# Tuning a minibinder against a Methylobacterium YHS domain protein

The target is a YHS domain protein from Methylobacterium: MGKIWLTRRGLLSLLPAAAILGPARAETPLGVPSLYAADPLTGLALRGYDAVSYRLGSEPVSGADGHDHVWSGLVWRFSSAANRGAFARAPEVYAPRLGGCDPEGVAAGRLVDADPLVASLYDGRLYLFRDAQRRARATPELLDAAEARWPDLRPAAAIGG

The starting minibinder: MEEEEKKRIKKEFDRIFQRIFGLLAKFGRQNFGIDDETFNKIYKIFKKFQKKVLKIYLKKKFN

The predicted pose of the binder on its target:
């Protein structure tokens, strides 16, 4: 089943700047952003879902106590020792791109928290989205724009490895 | 049954202790700039502590 990336030709790029004023409560609350969809009270990245498992099925699998790895100031939990080992060898391969922030937000210069249950794999890279509508709107062009903007937006603490 | 209740207690303990560690880690990042290597050492100590506390609780409850 091939992916069909709808490429919109040109003329819509001329839409006026009178776009809808920003969504209410779409941005990270005042204070530290919740990177990697982490629970700030527990320090569990992806709310405890196994970061490797996104590649193994249609939905991520919950990790289990006993298969943990600390990376980027967070605890990453896995469903197996094999998955933990794979992550530990190459965490940047399996961790969501953009610090786990919503790509539409990043492309617009904002850090918007994402839901670890709303995800896509694109070209081997994991992206998380705030909601299904944002995932449905994600095009390769949007993801590229977000990736280009990310180095300027990322909090220093998110990379503090 | 007793085994099912132990499983529920173990899950609840993990949830509670993970929250405590999350607060400790947040404090450490904010005040000391703790890196991943140091967090991993602290986390290992914390998990040993959690296991010991759980063992005492389960013995008290089911003994």
């Amino acid at each position: 089943m091939g992916k069909i990336w709808l490429t919109r030709r040109g003329l819509l790029s001329l839409l006026p700047a009178a776009a809808i004023l920003g969504p209410a409560r779409a941005e990270t609350p005042l204070g530290v952003p919740s990177l990697y969809a982490a629970d700030p009270l527990t320090g569990l990245a992806l709310r405890g879902y196994d970061a490797v498992s996104y590649r193994l099925g249609s939905e991520p699998v919950s990790g289990a106590d006993g298969h943990d790895h600390v990376w980027s100031g967070l605890v990453w939990r896995f469903s197996s020792a094999a998955n933990r080992g794979a992550f530990a060898r190459a965490p940047e391969v399996y961790a969501p791109r953009l610090g786990g922030c919503d790509p539409e937000g990043v492309a617009a210069g904002r850090l918007v928290d994402a839901d670890p249950l709303v995800a896509s794999l694109y070209d081997g890279r994991l992206y998380l989205f705030r909601d299904a509508q944002r995932r449905a709107r994600a095009t390769p062009e949007l993801l590229d724009a977000a990736e280009a903007r990310w180095p300027d937006l990322r909090p220093a603490a998110a990379i503090g490895g | 049954m007793e085994e099912e209740e132990k499983k529920r207690i173990k899950k609840e303990f993990d949830r509670i202790f993970q929250r405590i560690f999350g607060l400790l880690a947040k404090f450490g990042r904010q005040n000391f700039g703790i890196d991943d290597e140091t967090f991993n050492k602290i986390y290992k100590i914390f998990k040993k502590f959690q296991k010991k506390v759980l063992k005492i609780y389960l013995k008290k409850k089911f003994n």

Every structure and effect described here comes from comparing computed models, and none has been measured.

## The faces of the two helices

Q: What does Q18R/R19M/L23I do? On binder helix 1, Gln18 rests on target Thr42 and Leu44 and hydrogen-bonds to target Arg77, Arg19 lies against target Thr42, and Leu23 grazes target Leu41.

A: Predicted binding is weaker than for the starting design. The mutant has no reliable placement on the target, so its contacts cannot single out a cause.

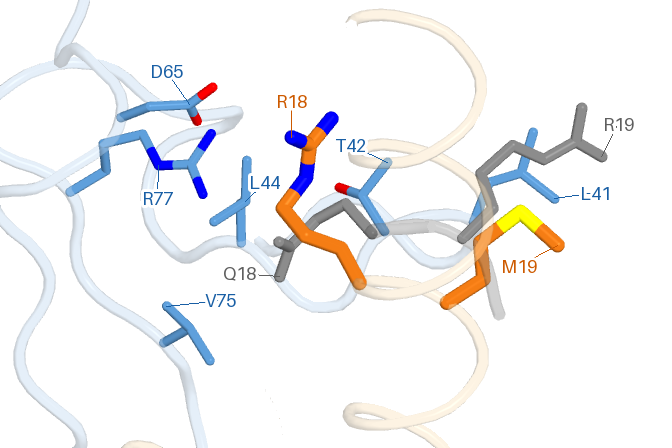
Q18R and R19M near target Thr42, Leu44 and Arg77, with old side chains in gray, new ones in orange and target residues in blue. Only one of the repeated predictions is pictured each time, with dashes for its possible hydrogen bonds; the text follows the consensus of the predictions, so the two can differ.

Q: How does D14E/N40Y/Y43K fare? Binder Asp14 forms a salt bridge with target Arg77. On helix 2, Asn40 brushes target Val70, while Tyr43 covers target Val70 and Val75 and hydrogen-bonds to target Asp68 and Arg77.

A: It is predicted to destabilize the complex greatly, and no clear binding mode emerges. Losing the tyrosine's ring and hydroxyl is a plausible cause, though the other mutations may contribute.

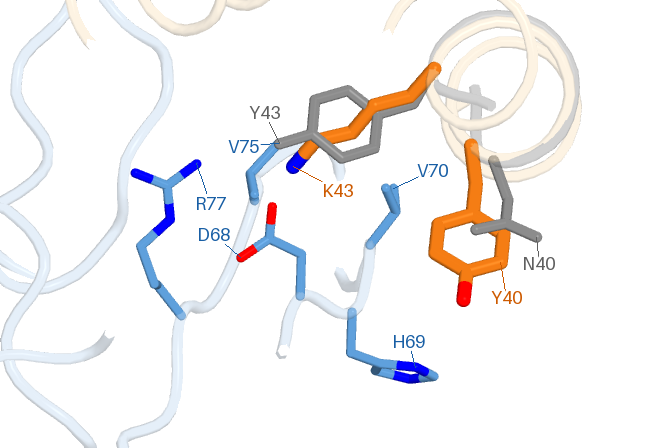
Y43K and N40Y, overlaid on the earlier pose, beside target Asp68, Val70, Val75 and Arg77.

Q: What about I42A, given that binder Ile42 makes no lasting contact with the target?

A: Predicted binding weakens and the placement becomes uncertain. Contacts do not explain this, but isoleucine may support the binder's own fold.

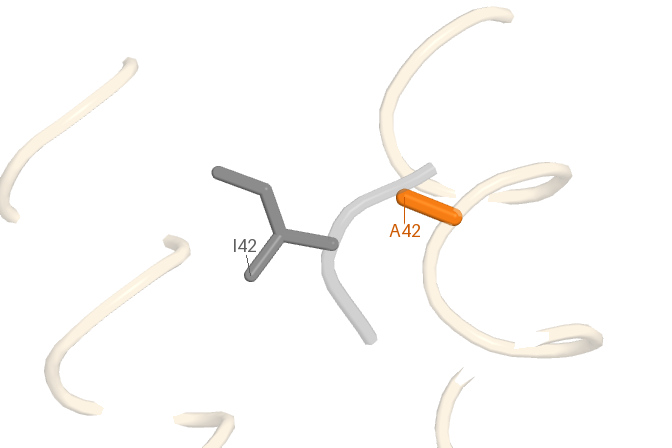
I42A, with no target residue close enough to draw.

Q: What happens with Q18L, replacing the glutamine that touches target Thr42 and Leu44 and hydrogen-bonds to Arg77?

A: Predicted binding is much stronger, and this mutant replaces the starting design as the running best. Leu18 keeps the packing but gives up the hydrogen bond. Binder Phe21 and Asn40 gain contacts with target Val70, while binder Phe39 leaves target Gly73. The patch seems to reward a nonpolar side chain more than a polar link to target Arg77.

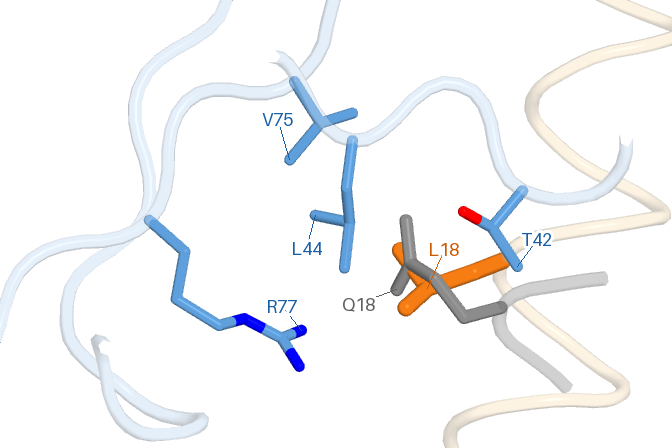
Q18L among target Thr42, Leu44, Val75 and Arg77.

## Around the target's Ser72–Gly73 turn

Q: What follows from R29I, where binder Arg29 only skims target Gly73?

A: The mutation is predicted to destabilize the complex. Ile29 settles against Gly73, but binder Phe21 loses target Val70, which may outweigh the local gain.

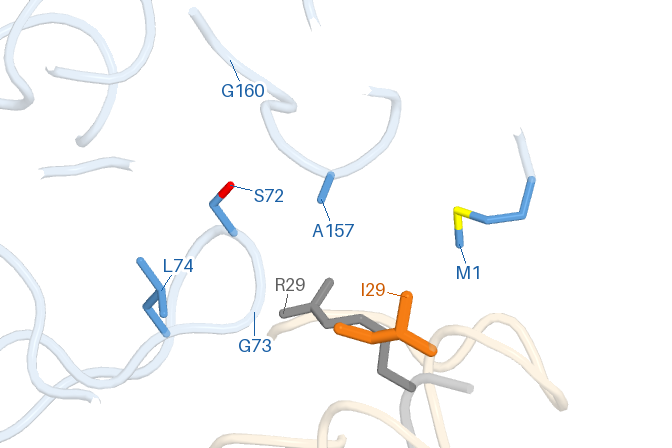
R29I near target Ser72, Gly73 and Leu74.

Q: And D36H? Binder Asp36 leans on target Trp71 and hydrogen-bonds to the backbone of target Ser72 and Gly73.

A: Predicted binding is far weaker, with no dependable pose. A short aspartate is well suited to capping a backbone turn, and the bulkier histidine ring probably cannot match its geometry.

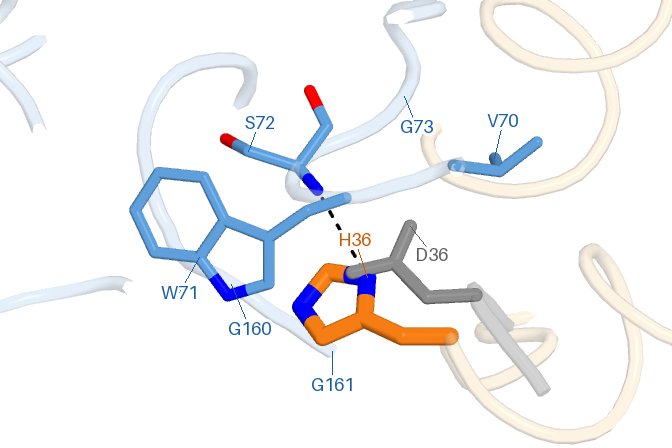
D36H beside target Trp71, Ser72 and Gly73.

Q: What does A25M do, at a binder alanine that has no steady partner on the target?

A: It is predicted to stabilize the complex and joins Q18L in the running best. Met25 reaches target Gly73 and Leu74, and binder Arg29 picks up target Gly161. The long, flexible side chain likely fills space that alanine leaves empty.

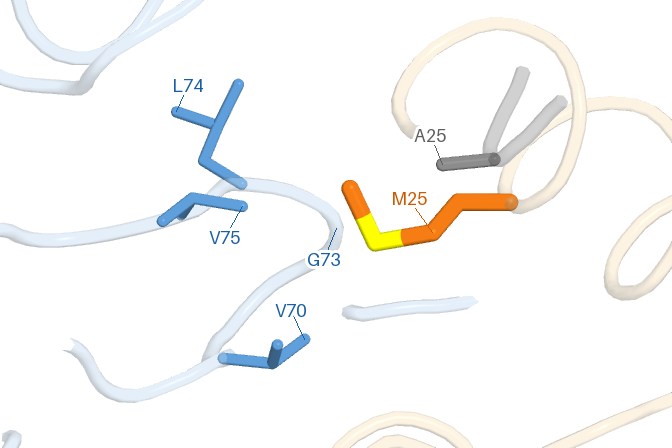
A25M near target Gly73, Leu74 and Val75.

## Along helix 1 and across to helix 2

Q: What is the effect of the reversion L18Q, now that binder Leu18 nestles against target Thr42, Leu44 and Val75?

A: Modelled binding becomes much weaker. Gln18 regains the hydrogen bond to target Arg77 but loses Leu44 and Val75, which supports the idea that nonpolar packing matters more here.

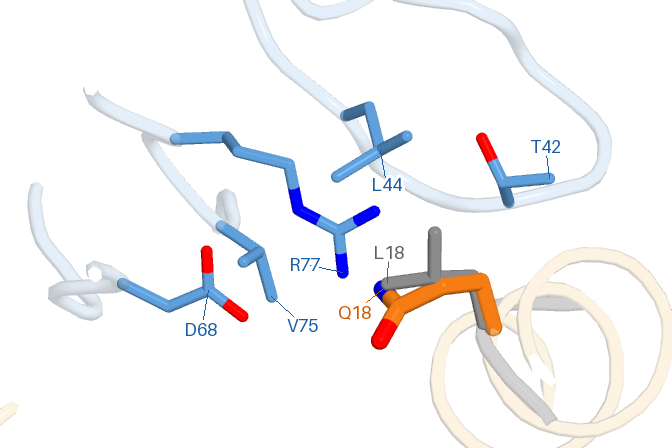
L18Q near target Thr42, Leu44 and Arg77, with the old binder overlaid on the new pose.

Q: How about L24I, where binder Leu24 does not consistently touch the target?

A: Predicted binding is about the same, and the running best stands. Ile24 also stays clear of the target, and binder Arg29 lets go of target Gly161 at no evident cost.

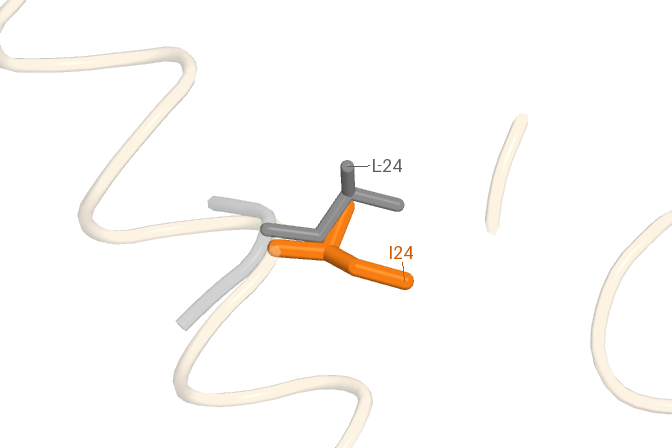
L24I, with no target residue within drawing range.

Q: What comes of D14E/L18V/F39L? Binder Asp14 pairs with target Arg77, Leu18 sits on target Thr42, Leu44 and Val75, and binder Phe39 meets target Val70.

A: Together they are predicted to destabilize the complex substantially. The binder shifts, and although Leu39 keeps target Val70, Val18 misses target Val75. Glu14 loses the salt bridge while staying near the like-charged target Asp65. Either loss could be responsible.

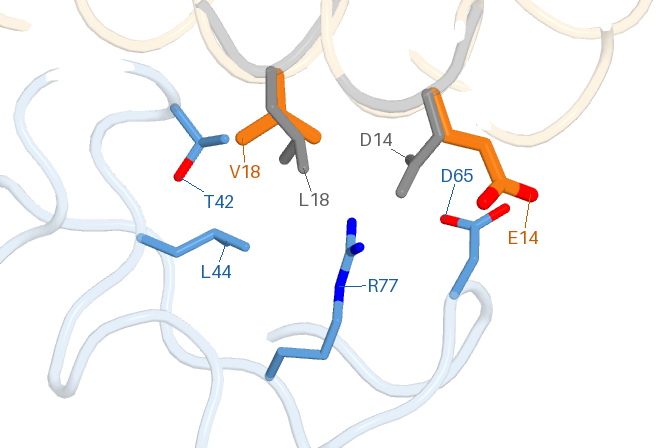
L18V and D14E near target Thr42, Leu44, Asp65 and Arg77, with the old binder overlaid on the new pose.

Q: How does D14A/D36N/N40D compare? Binder Asp14 supplies the salt bridge to target Arg77, while binder Asp36 and Asn40 hydrogen-bond to the target backbone, at the turn and at Val70 respectively.

A: Predicted binding is far weaker. The binder docks differently, with Asn36 bonding to the backbone of target Ser72 and Ala158, and Asp40 to that of target Gly73. Ala14 cannot form a salt bridge. That loss or the new charge at position 40 may matter, but neither is tested alone.

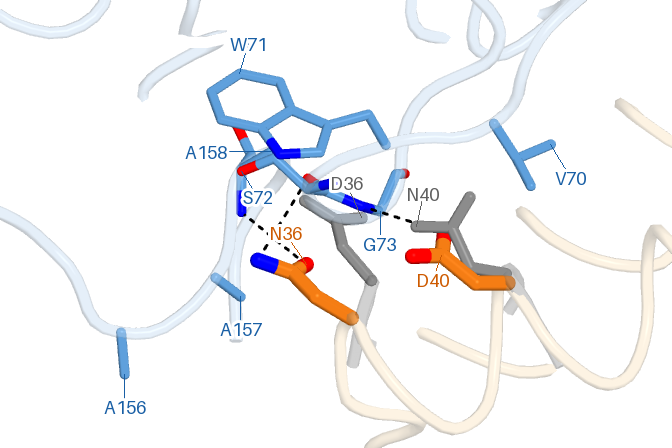
D36N and N40D near target Val70, Ser72, Gly73 and Ala158, with the old binder overlaid on the new pose.

Q: What about L18N/D36S/N40F? These replace binder Leu18, on target Thr42, Leu44 and Val75, along with the two binder residues that bond to the target backbone, Asp36 and Asn40.

A: This mutant is predicted to destabilize the complex severely. It has no trustworthy pose, perhaps because nonpolar packing and backbone hydrogen bonds are disturbed at once.

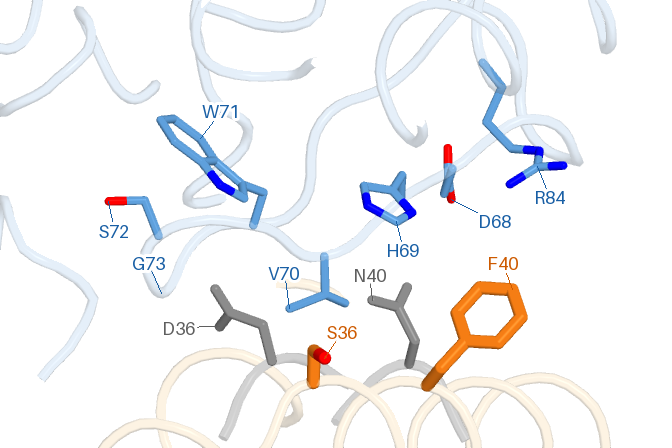
D36S and N40F, overlaid on the earlier pose, beside target His69, Val70, Trp71 and Ser72.

Q: What does K7E/Q30K/F39L do? Binder Lys7 and Gln30 have no regular target contacts, and Phe39 lies on target Val70.

A: Predicted binding is stronger, and all three mutations enter the running best. Leu39 still touches target Val70, Glu7 and Lys30 remain off the interface, and binder Arg29 moves from target Gly161 to Gly73. These contacts give no clear explanation, and no single mutation can take the credit.

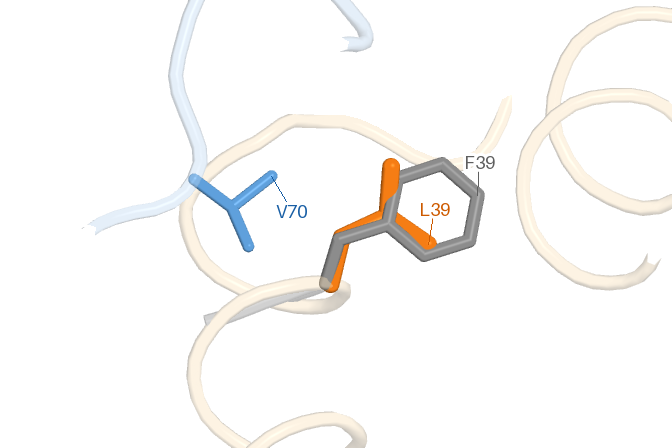
F39L beside target Val70, with the old binder overlaid on the new pose.

## The central patch and its surroundings

Q: How does L24I behave in this background, where binder Leu24 still lacks a target partner?

A: Predicted binding is essentially unchanged, so leucine stays. Ile24 makes no steady contact either, which probably explains the tolerance.

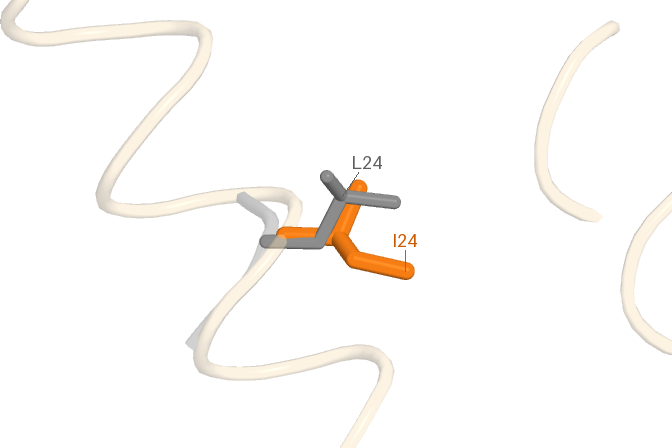
L24I, with no target residue near enough to show.

Q: And L18Q in this background, with binder Leu18 still against target Thr42, Leu44 and Val75?

A: It is predicted to destabilize the complex sharply. Gln18 touches target Thr42 and bonds to Arg77, but the binder shifts and its Asn40 loses a hydrogen bond to target His69. Leucine appears to help hold the wider interface in position.

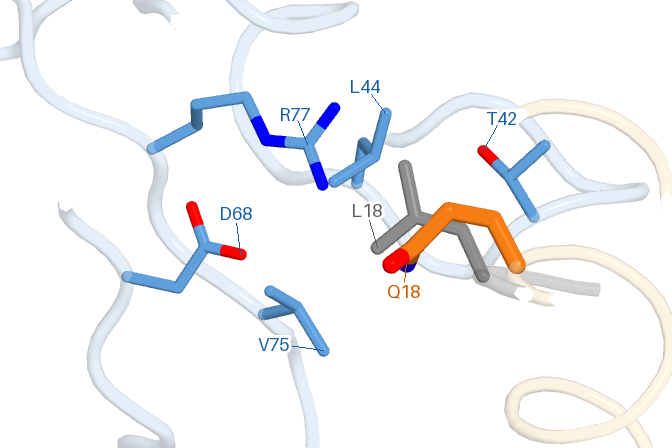
L18Q among target Thr42, Leu44, Val75 and Arg77.

Q: What happens with G22M, at a binder glycine with no persistent target contact?

A: Computed binding stays about level, and the mutation is not kept. Met22 does reach target Pro40, Thr42, Gly43 and Ile159, but the cost of ordering a flexible side chain may cancel the extra packing.

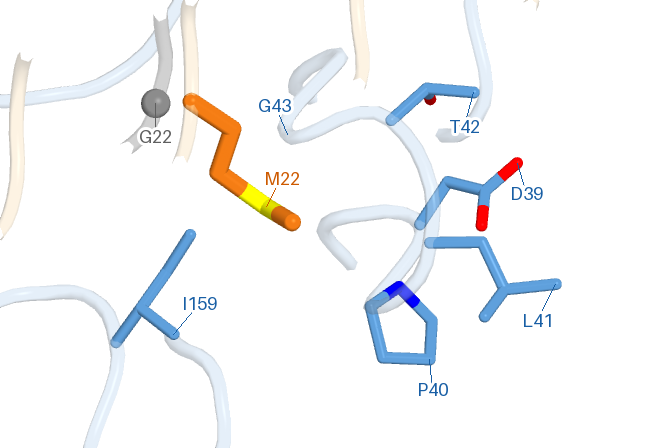
G22M near target Pro40, Thr42, Gly43 and Ile159.

Q: What does D36N do alone? Binder Asp36 now rests on target Trp71 and bonds to the backbone of target Ser72.

A: Predicted stability hardly changes, and aspartate remains. Asn36 makes the same contacts, suggesting that size and hydrogen bonding count for more than charge. The loss with D14A/D36N/N40D therefore more likely stems from the other mutations or their combination.

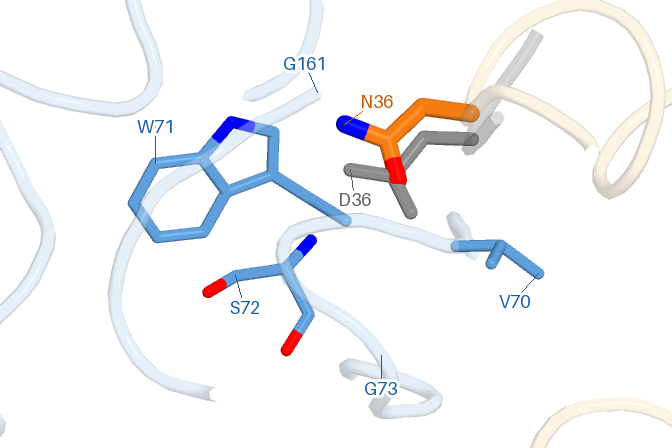
D36N beside target Trp71, Ser72 and Gly73.

Q: What about F13V, where binder Phe13 has no steady hold on the target?

A: Predicted binding is much the same, and the running best is retained. Val13 also stays off the interface, so the ring seems unimportant for recognition.

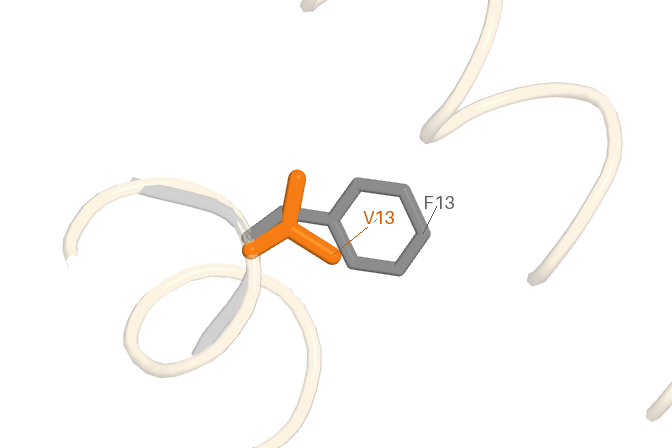
F13V, with no target residue close enough to appear.

## The whole interface

The best design overall carries K7E/Q18L/A25M/Q30K/F39L. Its interface is modelled with confidence, and its predicted binding is far stronger than that of the starting design.

Its sequence is: MEEEEKERIKKEFDRIFLRIFGLLMKFGRKNFGIDDETLNKIYKIFKKFQKKVLKIYLKKKFN

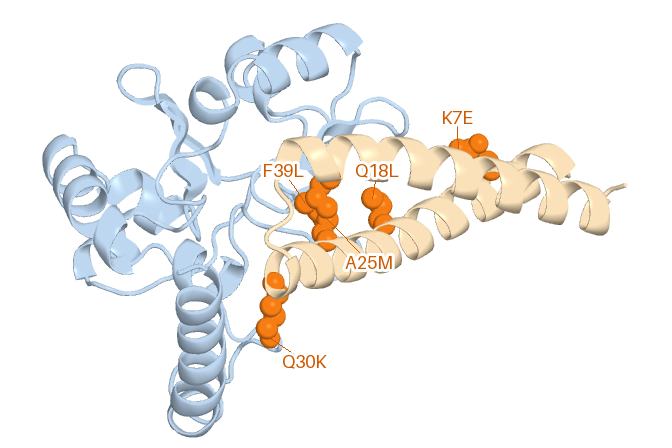
The final complex, with the target in pale blue, the binder in pale orange and side chains that differ from the start as orange spheres.

On binder helix 1, the predictions favor nonpolar side chains with enough reach. The clearest case is leucine at position 18, against target Thr42, Leu44 and Val75, followed by methionine at 25, against target Gly73 and Leu74. Binder Phe21 adds packing on target Val75, and arginine is preferred to isoleucine at binder position 29.

On helix 2, they favor a compact hydrogen-bond acceptor at position 36, aspartate or asparagine, facing the target's Ser72 turn. Binder Leu39, Asn40 and Tyr43 gather around target Val70, with Asn40 bonding to its backbone and Tyr43 to target Asp68. Salt bridges join binder Asp14 to target Arg77 and binder Lys47 to target Asp65. These residues look worth keeping, although none is tested on its own.

The predictions argue against glutamine at binder position 18, even with its extra hydrogen bond, against histidine at 36, and against trimming Ile42 to alanine. They also disfavor replacing several of the main contact residues at once.